# Antibody Fv variants against RsfS

A tryptophan on a β-strand anchors this site on the ribosomal silencing factor RsfS from Pseudomonadota, alongside hydrophobic residues, acidic side chains and two helical tyrosines.

Target sequence: MNTDQITAAVVEAIEDIKGQDIVVLDVSAQSSLFERMVIASADSTRQTKAIAHNVQEKLKEAGIPDQGIEGLASGEWVLLDLGSVIVHVMQPAVRQYYNLEALWSAAADQRSRRQSEA

Starting Fv: VH: EVQLVESGGGLVQPGRSLRLSCTASGFTFSKAFMDWVRQAPGKGLEWVAEIKTRSLLYHTEYAESVKGRFTISRDDSKSIVYLQMNSLRTEDTALYYCTREFSDDDDFPPRGAMDVWGKGTTVTVSS VL: DIQMTQSPSSVSASVGDRVTITCRASQSISNRLNWYQQKPGKAPKLLIYKASSLHSGVPSRFSGSGSGTDFTLTISSLQPEDFASYFCQQGKSAPFTFGGGTKVEME

Structure prediction before any mutation:
């Protein structure tokens, strides 16, 4: 699977568990070792964990095992490393505080691409 | 053994530049947030800068007193943190510590507790 | 910036004494308060994180309490190796500001 296919599978797996405010950022220009960042929110730590587990499971079934997962114990922010795609599932307050989207504002055009997939 | 070793300190004139290095060993460096903390002679501790990991695009934070003059960076392949210090002032005179941010199993991302400290490297800015 | 006010600035005490040090944040930091010990000529050492959790290898005579804005470090029975400076530090958000320090000295 290429990065676009991985990203689409990630978004679908997040939506399966009712993840909210899904943003896909193209970060390949920021001197990164990865190409996409997917950010989503969940209303509870339980839902954050459930989303992260579903992404991990769906991508494993598709032949893309994760390279690491962090934050499962608390569930306030779960980070899933899929190589070319990094997935962040965050409670809204944590997401607002770190403001990852604004720090990479040059990638804001990714929201229009995500909408065209619907 | 977890270790941080700083180097690159010295005596410099105001307005000059200096680059500090910190070599890390004994832990998974690429997953750790790294910081610089300084201590002027006979004074307290002042946090200087933080650099995050690859998954956070190596995002950085700076104390207002150094913003625009200092740049923190890292090389994960060498397990080294750098502090580039430009336009040095006499008030930058301090012992500079390299530190690792601590996170217990429940707490991601790490939030500002420094569990590993180097011995520090001395920067003296004097005319 | 979150300001950290630490008191007292120094305390004279004897081995066996109970020592209490306080730290106040200018705004709520929840439980994100850390305590460090620093001996002369040495790097700081993390004692307590998240207000009350003992870092690995720290003796149980050290304890921390508080949440929100008011925090306390207690040494229940001072030992000779505990004569040092102690710093609080907020870990909620950058800049990760430190208190001014408390020097614990032999009487």
């Amino acid at each position: 699977m290429n990065t676009d296919q991985i990203t689409a599978a990630v978004v679908e797996a997040i939506e399966d568990i009712k993840g909210q405010d899904i943003v896909v950022l193209d970060v390949s220009a920021q001197s990164s070792l990865f190409e996409r960042m997917v950010i989503a929110s969940a209303d509870s730590t339980r839902q954050t964990k459930a989303i992260a587990h579903n992404v991990q499971e769906k991508l494993k079934e598709a032949g893309i095992p994760d390279q690491g997962i962090e934050g499962l114990a608390s569930g306030e922010w779960v980070l899933l490393d899929l190589g070319s795609v990094i997935v962040h599932v965050m409670q809204p307050a944590v997401r607002q505080y770190y403001n990852l989207e604004a720090l990479w504002s040059a990638a804001a055009d990714q929201r229009s691409r995500r909408q065209s997939e619907a | 053994e977890v270790q941080l070793v700083e180097s690159g300190g010295g005596l410099v004139q105001p307005g000059r530049s200096l680059r500090l290095s910190c070599t890390a060993s004994g832990f998974t460096f690429s997953k750790a947030f790294m910081d610089w903390v300084r201590q002027a002679p006979g004074k307290g501790l002042e946090w200087v800068a933080e650099i995050k990991t690859r998954s956070l695009l190596y995002h950085t934070e700076y104390a207002e007193s150094v913003k625009g003059r200092f740049t923190i960076s890292r090389d994960d392949s060498k397990s080294i943190v750098y502090l580039q210090m430009n336009s040095l002032r006499t008030e930058d005179t301090a012992l500079y510590y390299c530190t690792r941010e601590f996170s217990d199993d429940d707490d991601f991302p790490p939030r500002g507790a420094m569990d590993v400290w180097g011995k520090g490297t001395t920067v003296t800015v004097s005319s | 910036d979150i300001q950290m006010t630490q008191s007292p600035s120094s305390v004279s005490a004897s081995v066996g004494d109970r020592v209490t040090i306080t730290c106040r944040a200018s705004q709520s930091i929840s439980n994100r308060l850390n305590w460090y010990q620093q001996k002369p000529g040495k790097a700081p050492k993390l004692l307590i994180y998240k207000a009350s959790s003992l870092h690995s290898g720290v003796p149980s005579r050290f304890s921390g309490s508080g949440s929100g804005t008011d925090f306390t470090l207690t040494i229940s029975s001072l030992q000779p190796e505990d004569f040092a400076s102690y710093f609080c530090q907020q870990g909620k958000s950058a800049p990760f500001t430190f208190g001014g320090g408390t020097k614990v000295e032999m009487e």

All structures and binding changes here are computed from predicted interfaces, not measured. Binder residues are marked HC (heavy chain) or LC (light chain) and numbered sequentially along each chain; unmarked residues belong to RsfS. Each mutant is built on and compared with the template, the best design so far.

## CDR-H2 and CDR-H3 on the strands

HC L56N/P109E comes out far behind in the prediction. In the template, the CDR-H2 leucine lies against W77 and L100, and the CDR-H3 proline against W77 and Y98. The mutant cannot be placed reliably. Polar groups probably suit this nonpolar surface poorly, though the two effects cannot be separated.

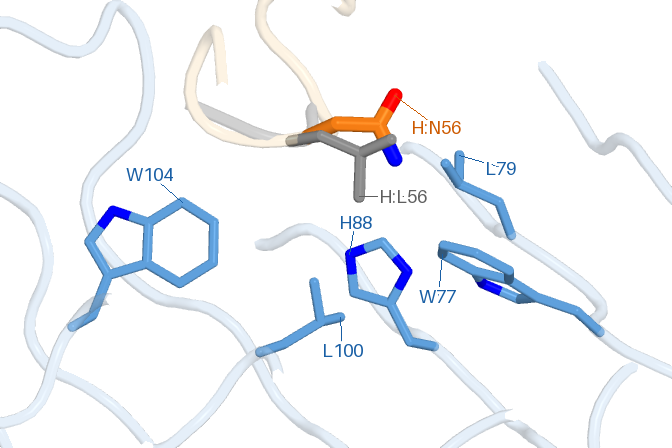
HC L56N laid onto the template's pose, with the old side chain gray, the new one orange and target W77, L79, H88, L100 and W104 blue. In every panel, a dashed line is a polar contact in that particular model; the description keeps to bonds found in a majority of the models.

With HC S55T/F108W, the modelled interface improves. Threonine keeps serine's contacts with L79 and I86, here without the backbone hydrogen bond to H88, and tryptophan covers E70, G71, W77 and L79 as phenylalanine does. Either larger side chain may fill space better. This mutant becomes the template.

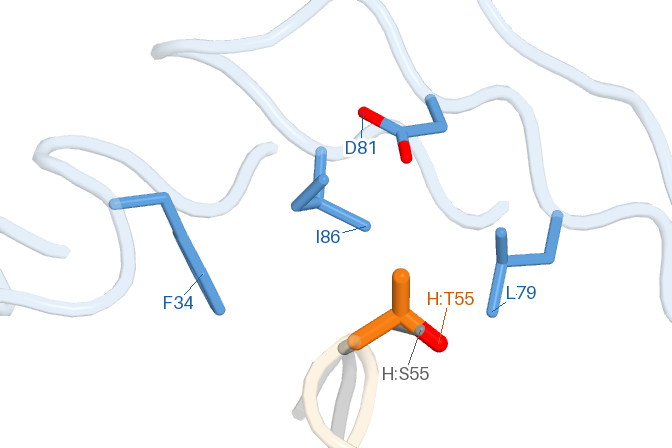
HC S55T beside target F34, L79, D81 and I86.

HC R54A/L57N with LC S93Q is predicted to be severely damaging. The changes remove an arginine that pairs with D81 and hydrogen-bonds to the L33 backbone, a leucine against F34, M37 and W104, and a CDR-L3 serine on Y97. No dependable pose emerges; losing the leucine's hydrophobic cover is one plausible cause.

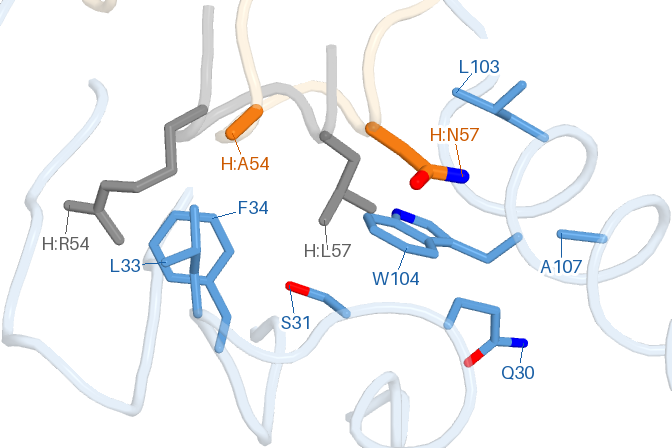
HC R54A/L57N with nearby target residues, including L33, F34, L103 and W104.

The modelled interface deteriorates sharply with HC L57Y/W108K. A bulkier, more polar ring replaces the leucine at F34, M37 and W104, while a flexible cation replaces the aromatic over W77 and L79. Either could disrupt packing, but the binding geometry is too uncertain to tell.

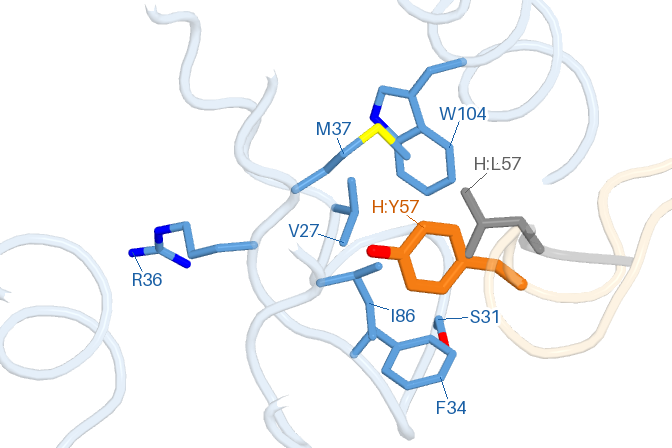
HC L57Y among target residues including V27, F34, M37 and W104.

## CDR-H3 and CDR-L3 around W77 and the tyrosines

HC P109V falls behind in the prediction. Valine still meets W77 and Y98, but HC D107 now sits near the like-charged E76, HC R54 loses its bond to L33, and LC S93 leaves Y97. Despite some new packing elsewhere, the result suggests that proline's rigid ring helps position the loop.

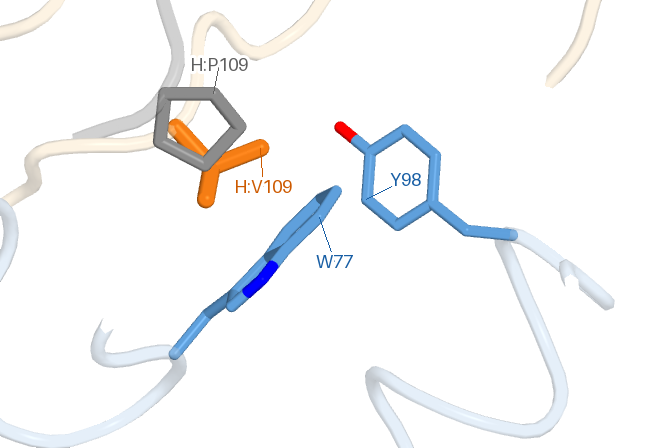
HC P109V next to target W77 and Y98.

HC T55S/D105P with LC S93E is predicted to be damaging. Serine stays on L79 and I86 and regains the backbone bond to H88, HC position 105 still only grazes A73, and glutamate keeps the Y97 contact. These contacts do not explain the decline.

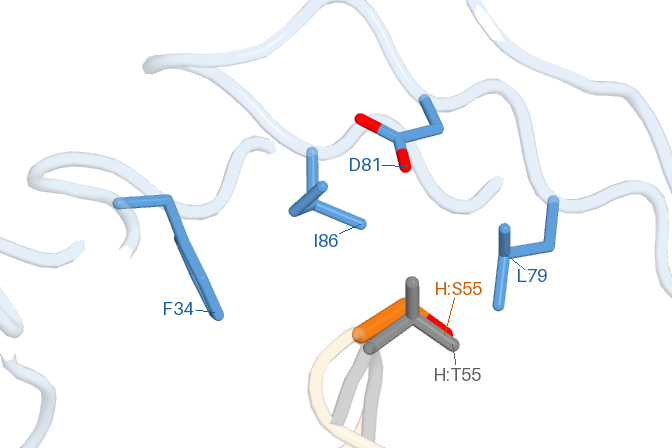
HC T55S beside target F34, L79, D81 and I86.

HC W108F with LC S93Q comes out about level in the prediction, so the template stays. The smaller ring gives up G71 but holds E70, W77 and L79, while glutamine only brushes Y97. Elsewhere, gains such as a salt bridge from HC R111 to E76 may offset the lost bond from HC R54 to L33.

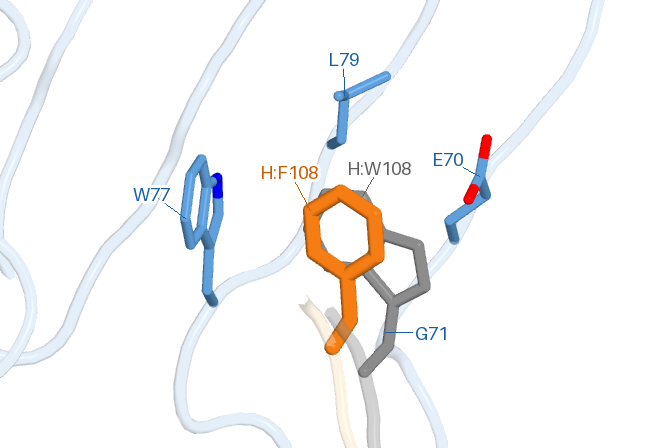
HC W108F over target E70, G71, W77 and L79.

## CDR-H2 and the patch around F34

HC L57R/R111K is predicted to be highly damaging, and no reliable pose results. The first change brings charge to the hydrophobic F34, M37 and W104, where shedding water would probably be costly. The second replaces the arginine that hydrogen-bonds to Y98 and may also contribute.

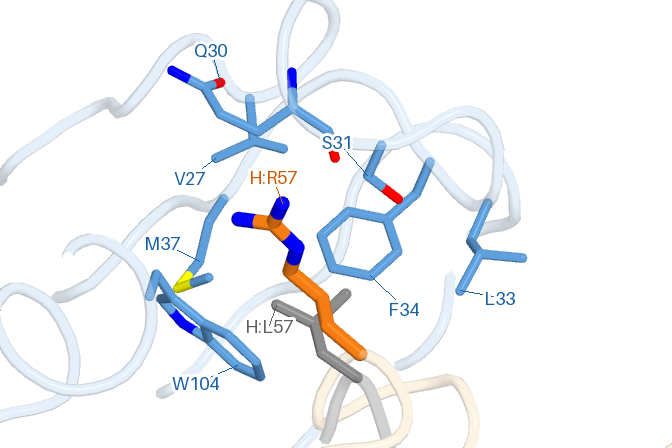
HC L57R among target residues including V27, F34, M37 and W104.

HC R54W improves the modelled interface and is carried forward. Arginine's salt bridge to D81 and bond to the L33 backbone give way to an indole lying against L33, F34, D81 and I86. Broad nonpolar contact appears to be worth more here than the charge pair. HC L57 also gains V27, and HC R111 pairs with E76.

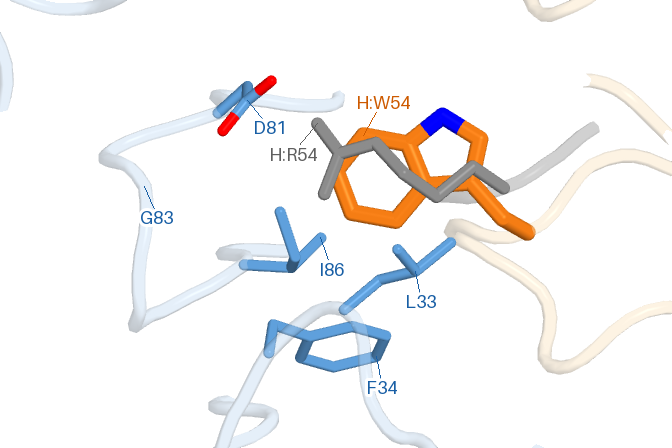
HC R54W with target L33, F34, D81, G83 and I86.

HC T55I/L56Y/R111K lands far behind in the prediction. In the template, these positions meet L79, I86 and H88; W77 and L100; and E76, respectively. Two enlarged neighbours may crowd CDR-H2 against the strands, but there is no trustworthy pose to confirm this.

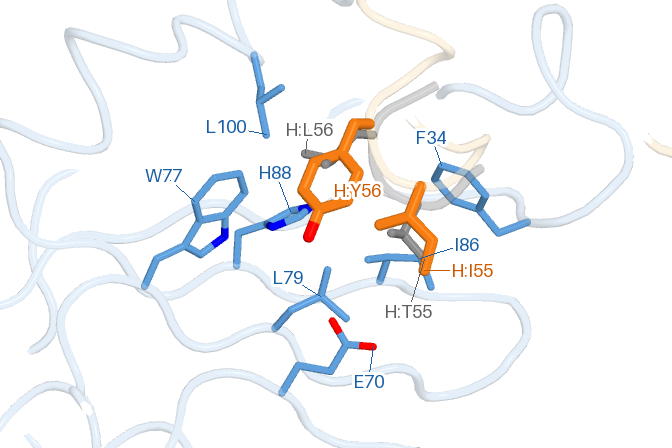
HC T55I/L56Y facing target residues including W77, L79, I86, H88 and L100.

## The acidic edge at E70 and E76

HC K52R/W108F is predicted to be advantageous and becomes the template. Arginine rests on Y98 as lysine does, and phenylalanine trades G71 for L79 while keeping E70 and W77. HC D107 gains a hydrogen bond to S74, although salt bridges from HC K31 to E70 and HC R111 to E76 disappear. Neither change can be credited alone.

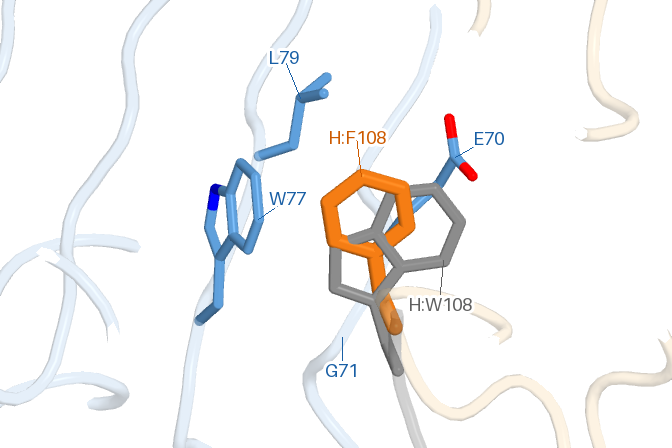
HC W108F against target E70, G71, W77 and L79.

With HC T55Q/F108W and LC S93M, the modelled interface deteriorates. All three positions keep their partners, and tryptophan adds G71. Both salt bridges return as the S74 bond goes, so the contacts offer no clear cause, though a long polar glutamine may suit L79 and I86 less well than threonine.

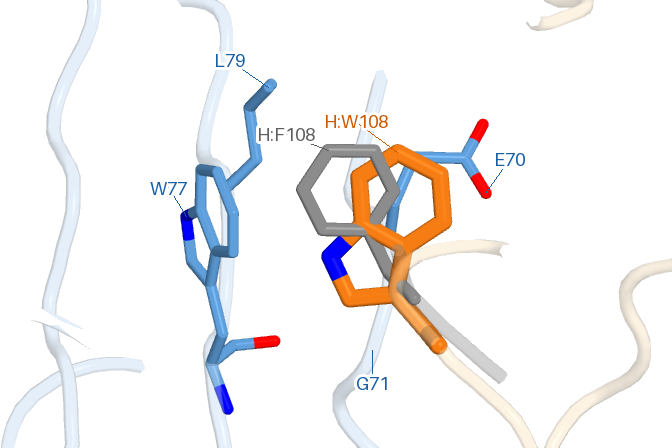
HC F108W against target E70, G71, W77 and L79.

## The Y97–Y98 helix and its surroundings

LC G91A is predicted to be tolerated, with essentially no change, and is not adopted. Neither glycine nor alanine makes lasting contact with RsfS in this setting.

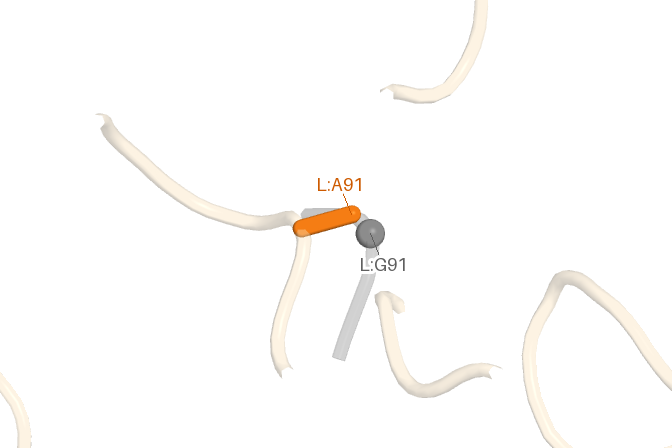
LC G91A, with no target residue near enough to draw.

LC S93Q leaves the prediction about where it is, and the template stands. Glutamine lies on Y97 as serine does, and a restored salt bridge from HC R111 to E76 brings no evident benefit.

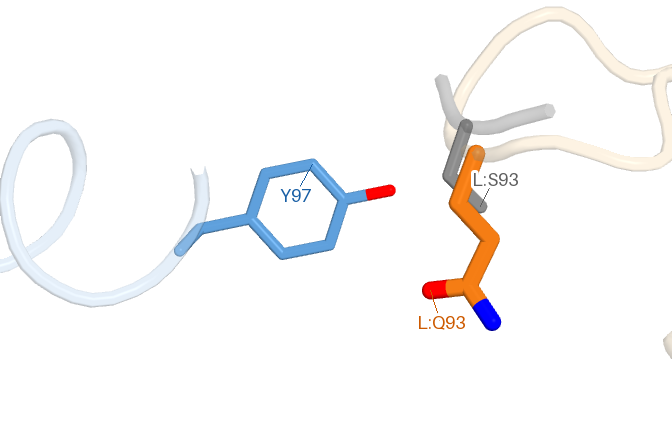
LC S93Q beside target Y97.

HC A32R/G112H with LC G91A comes out far ahead in the prediction, and all three changes are kept. None of the old residues touches RsfS steadily. Now histidine lies against Y97 and Y98 and the alanine forms a backbone hydrogen bond with Y97, while HC R32 in CDR-H1 has no steady partner. HC R52 and HC D107 also gain bonds to the backbones of Y98 and G71, respectively. A ring in place of glycine plausibly fills space by the tyrosines, but only the alanine has been tried alone.

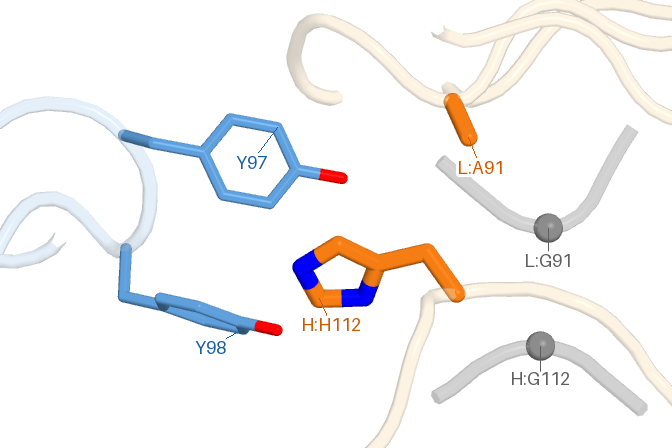
HC G112H and LC G91A at target Y97 and Y98.

HC P110L makes the modelled interface deteriorate steeply. Proline's backbone hydrogen-bonds to Y98, whereas leucine holds no steady contact. HC D107 also loses its bonds to the backbones of G71, L72 and A73 and turns to S74, suggesting that this proline shapes much of CDR-H3.

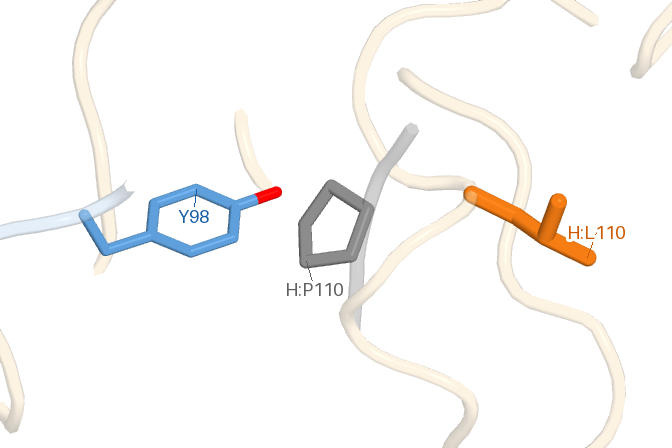
HC P110L near target Y98.

HC L56F/P109A with LC R32L is predicted to be strongly damaging. Leucine at HC 56 touches W77 and H88; phenylalanine meets W77, Y98, L100 and L103 in a shifted pose. Alanine only skims the W77 and Y98 that proline covers, while LC position 32 stays on Y97. HC W54 loses L33 and I86, and HC R52 its bond to Y98, so the new packing seems to cost established contacts.

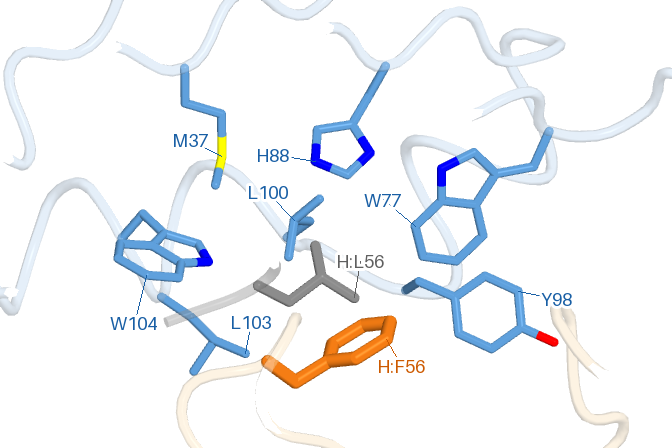
HC L56F among target residues including W77, H88, Y98, L100 and L103.

## The whole interface

The best design carries HC A32R/K52R/R54W/S55T/G112H and LC G91A. It comes out far ahead of the start in the prediction, with a confidently modelled interface.

Its sequence: VH: EVQLVESGGGLVQPGRSLRLSCTASGFTFSKRFMDWVRQAPGKGLEWVAEIRTWTLLYHTEYAESVKGRFTISRDDSKSIVYLQMNSLRTEDTALYYCTREFSDDDDFPPRHAMDVWGKGTTVTVSS VL: DIQMTQSPSSVSASVGDRVTITCRASQSISNRLNWYQQKPGKAPKLLIYKASSLHSGVPSRFSGSGSGTDFTLTISSLQPEDFASYFCQQAKSAPFTFGGGTKVEME

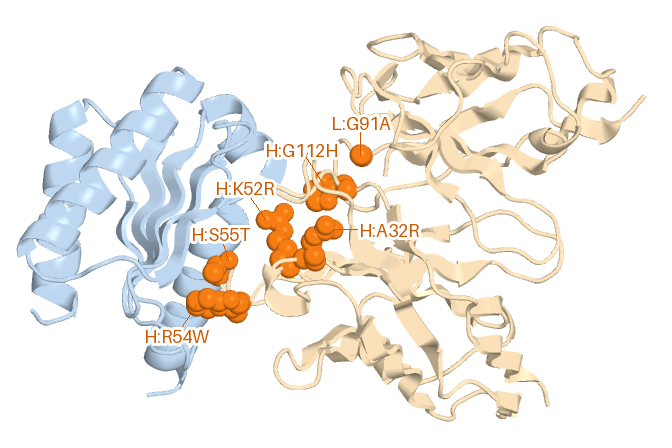
The final complex, with RsfS pale blue, the binder pale orange and side chains that differ from the start as orange spheres.

In CDR-H2, the predictions favor closely fitted, mostly nonpolar side chains: tryptophan at HC 54 against L33, F34 and I86, compact threonine at HC 55, and leucines at HC 56 and 57 facing W77 and F34. In CDR-H3 they favor an aromatic at HC 108, with no clear preference between phenylalanine and tryptophan, followed by prolines at HC 109 and 110. Around Y97 and Y98, the favored combination includes HC R52, HC H112 and LC A91, though their separate shares are unresolved. LC 93 accepts serine or glutamine.

The predictions argue against replacing either proline. Every mutant with a polar, charged or bulkier residue at HC 56 or 57 also falls far behind, although each carries other changes too. Extra salt bridges are no dependable guide to a better modelled interface.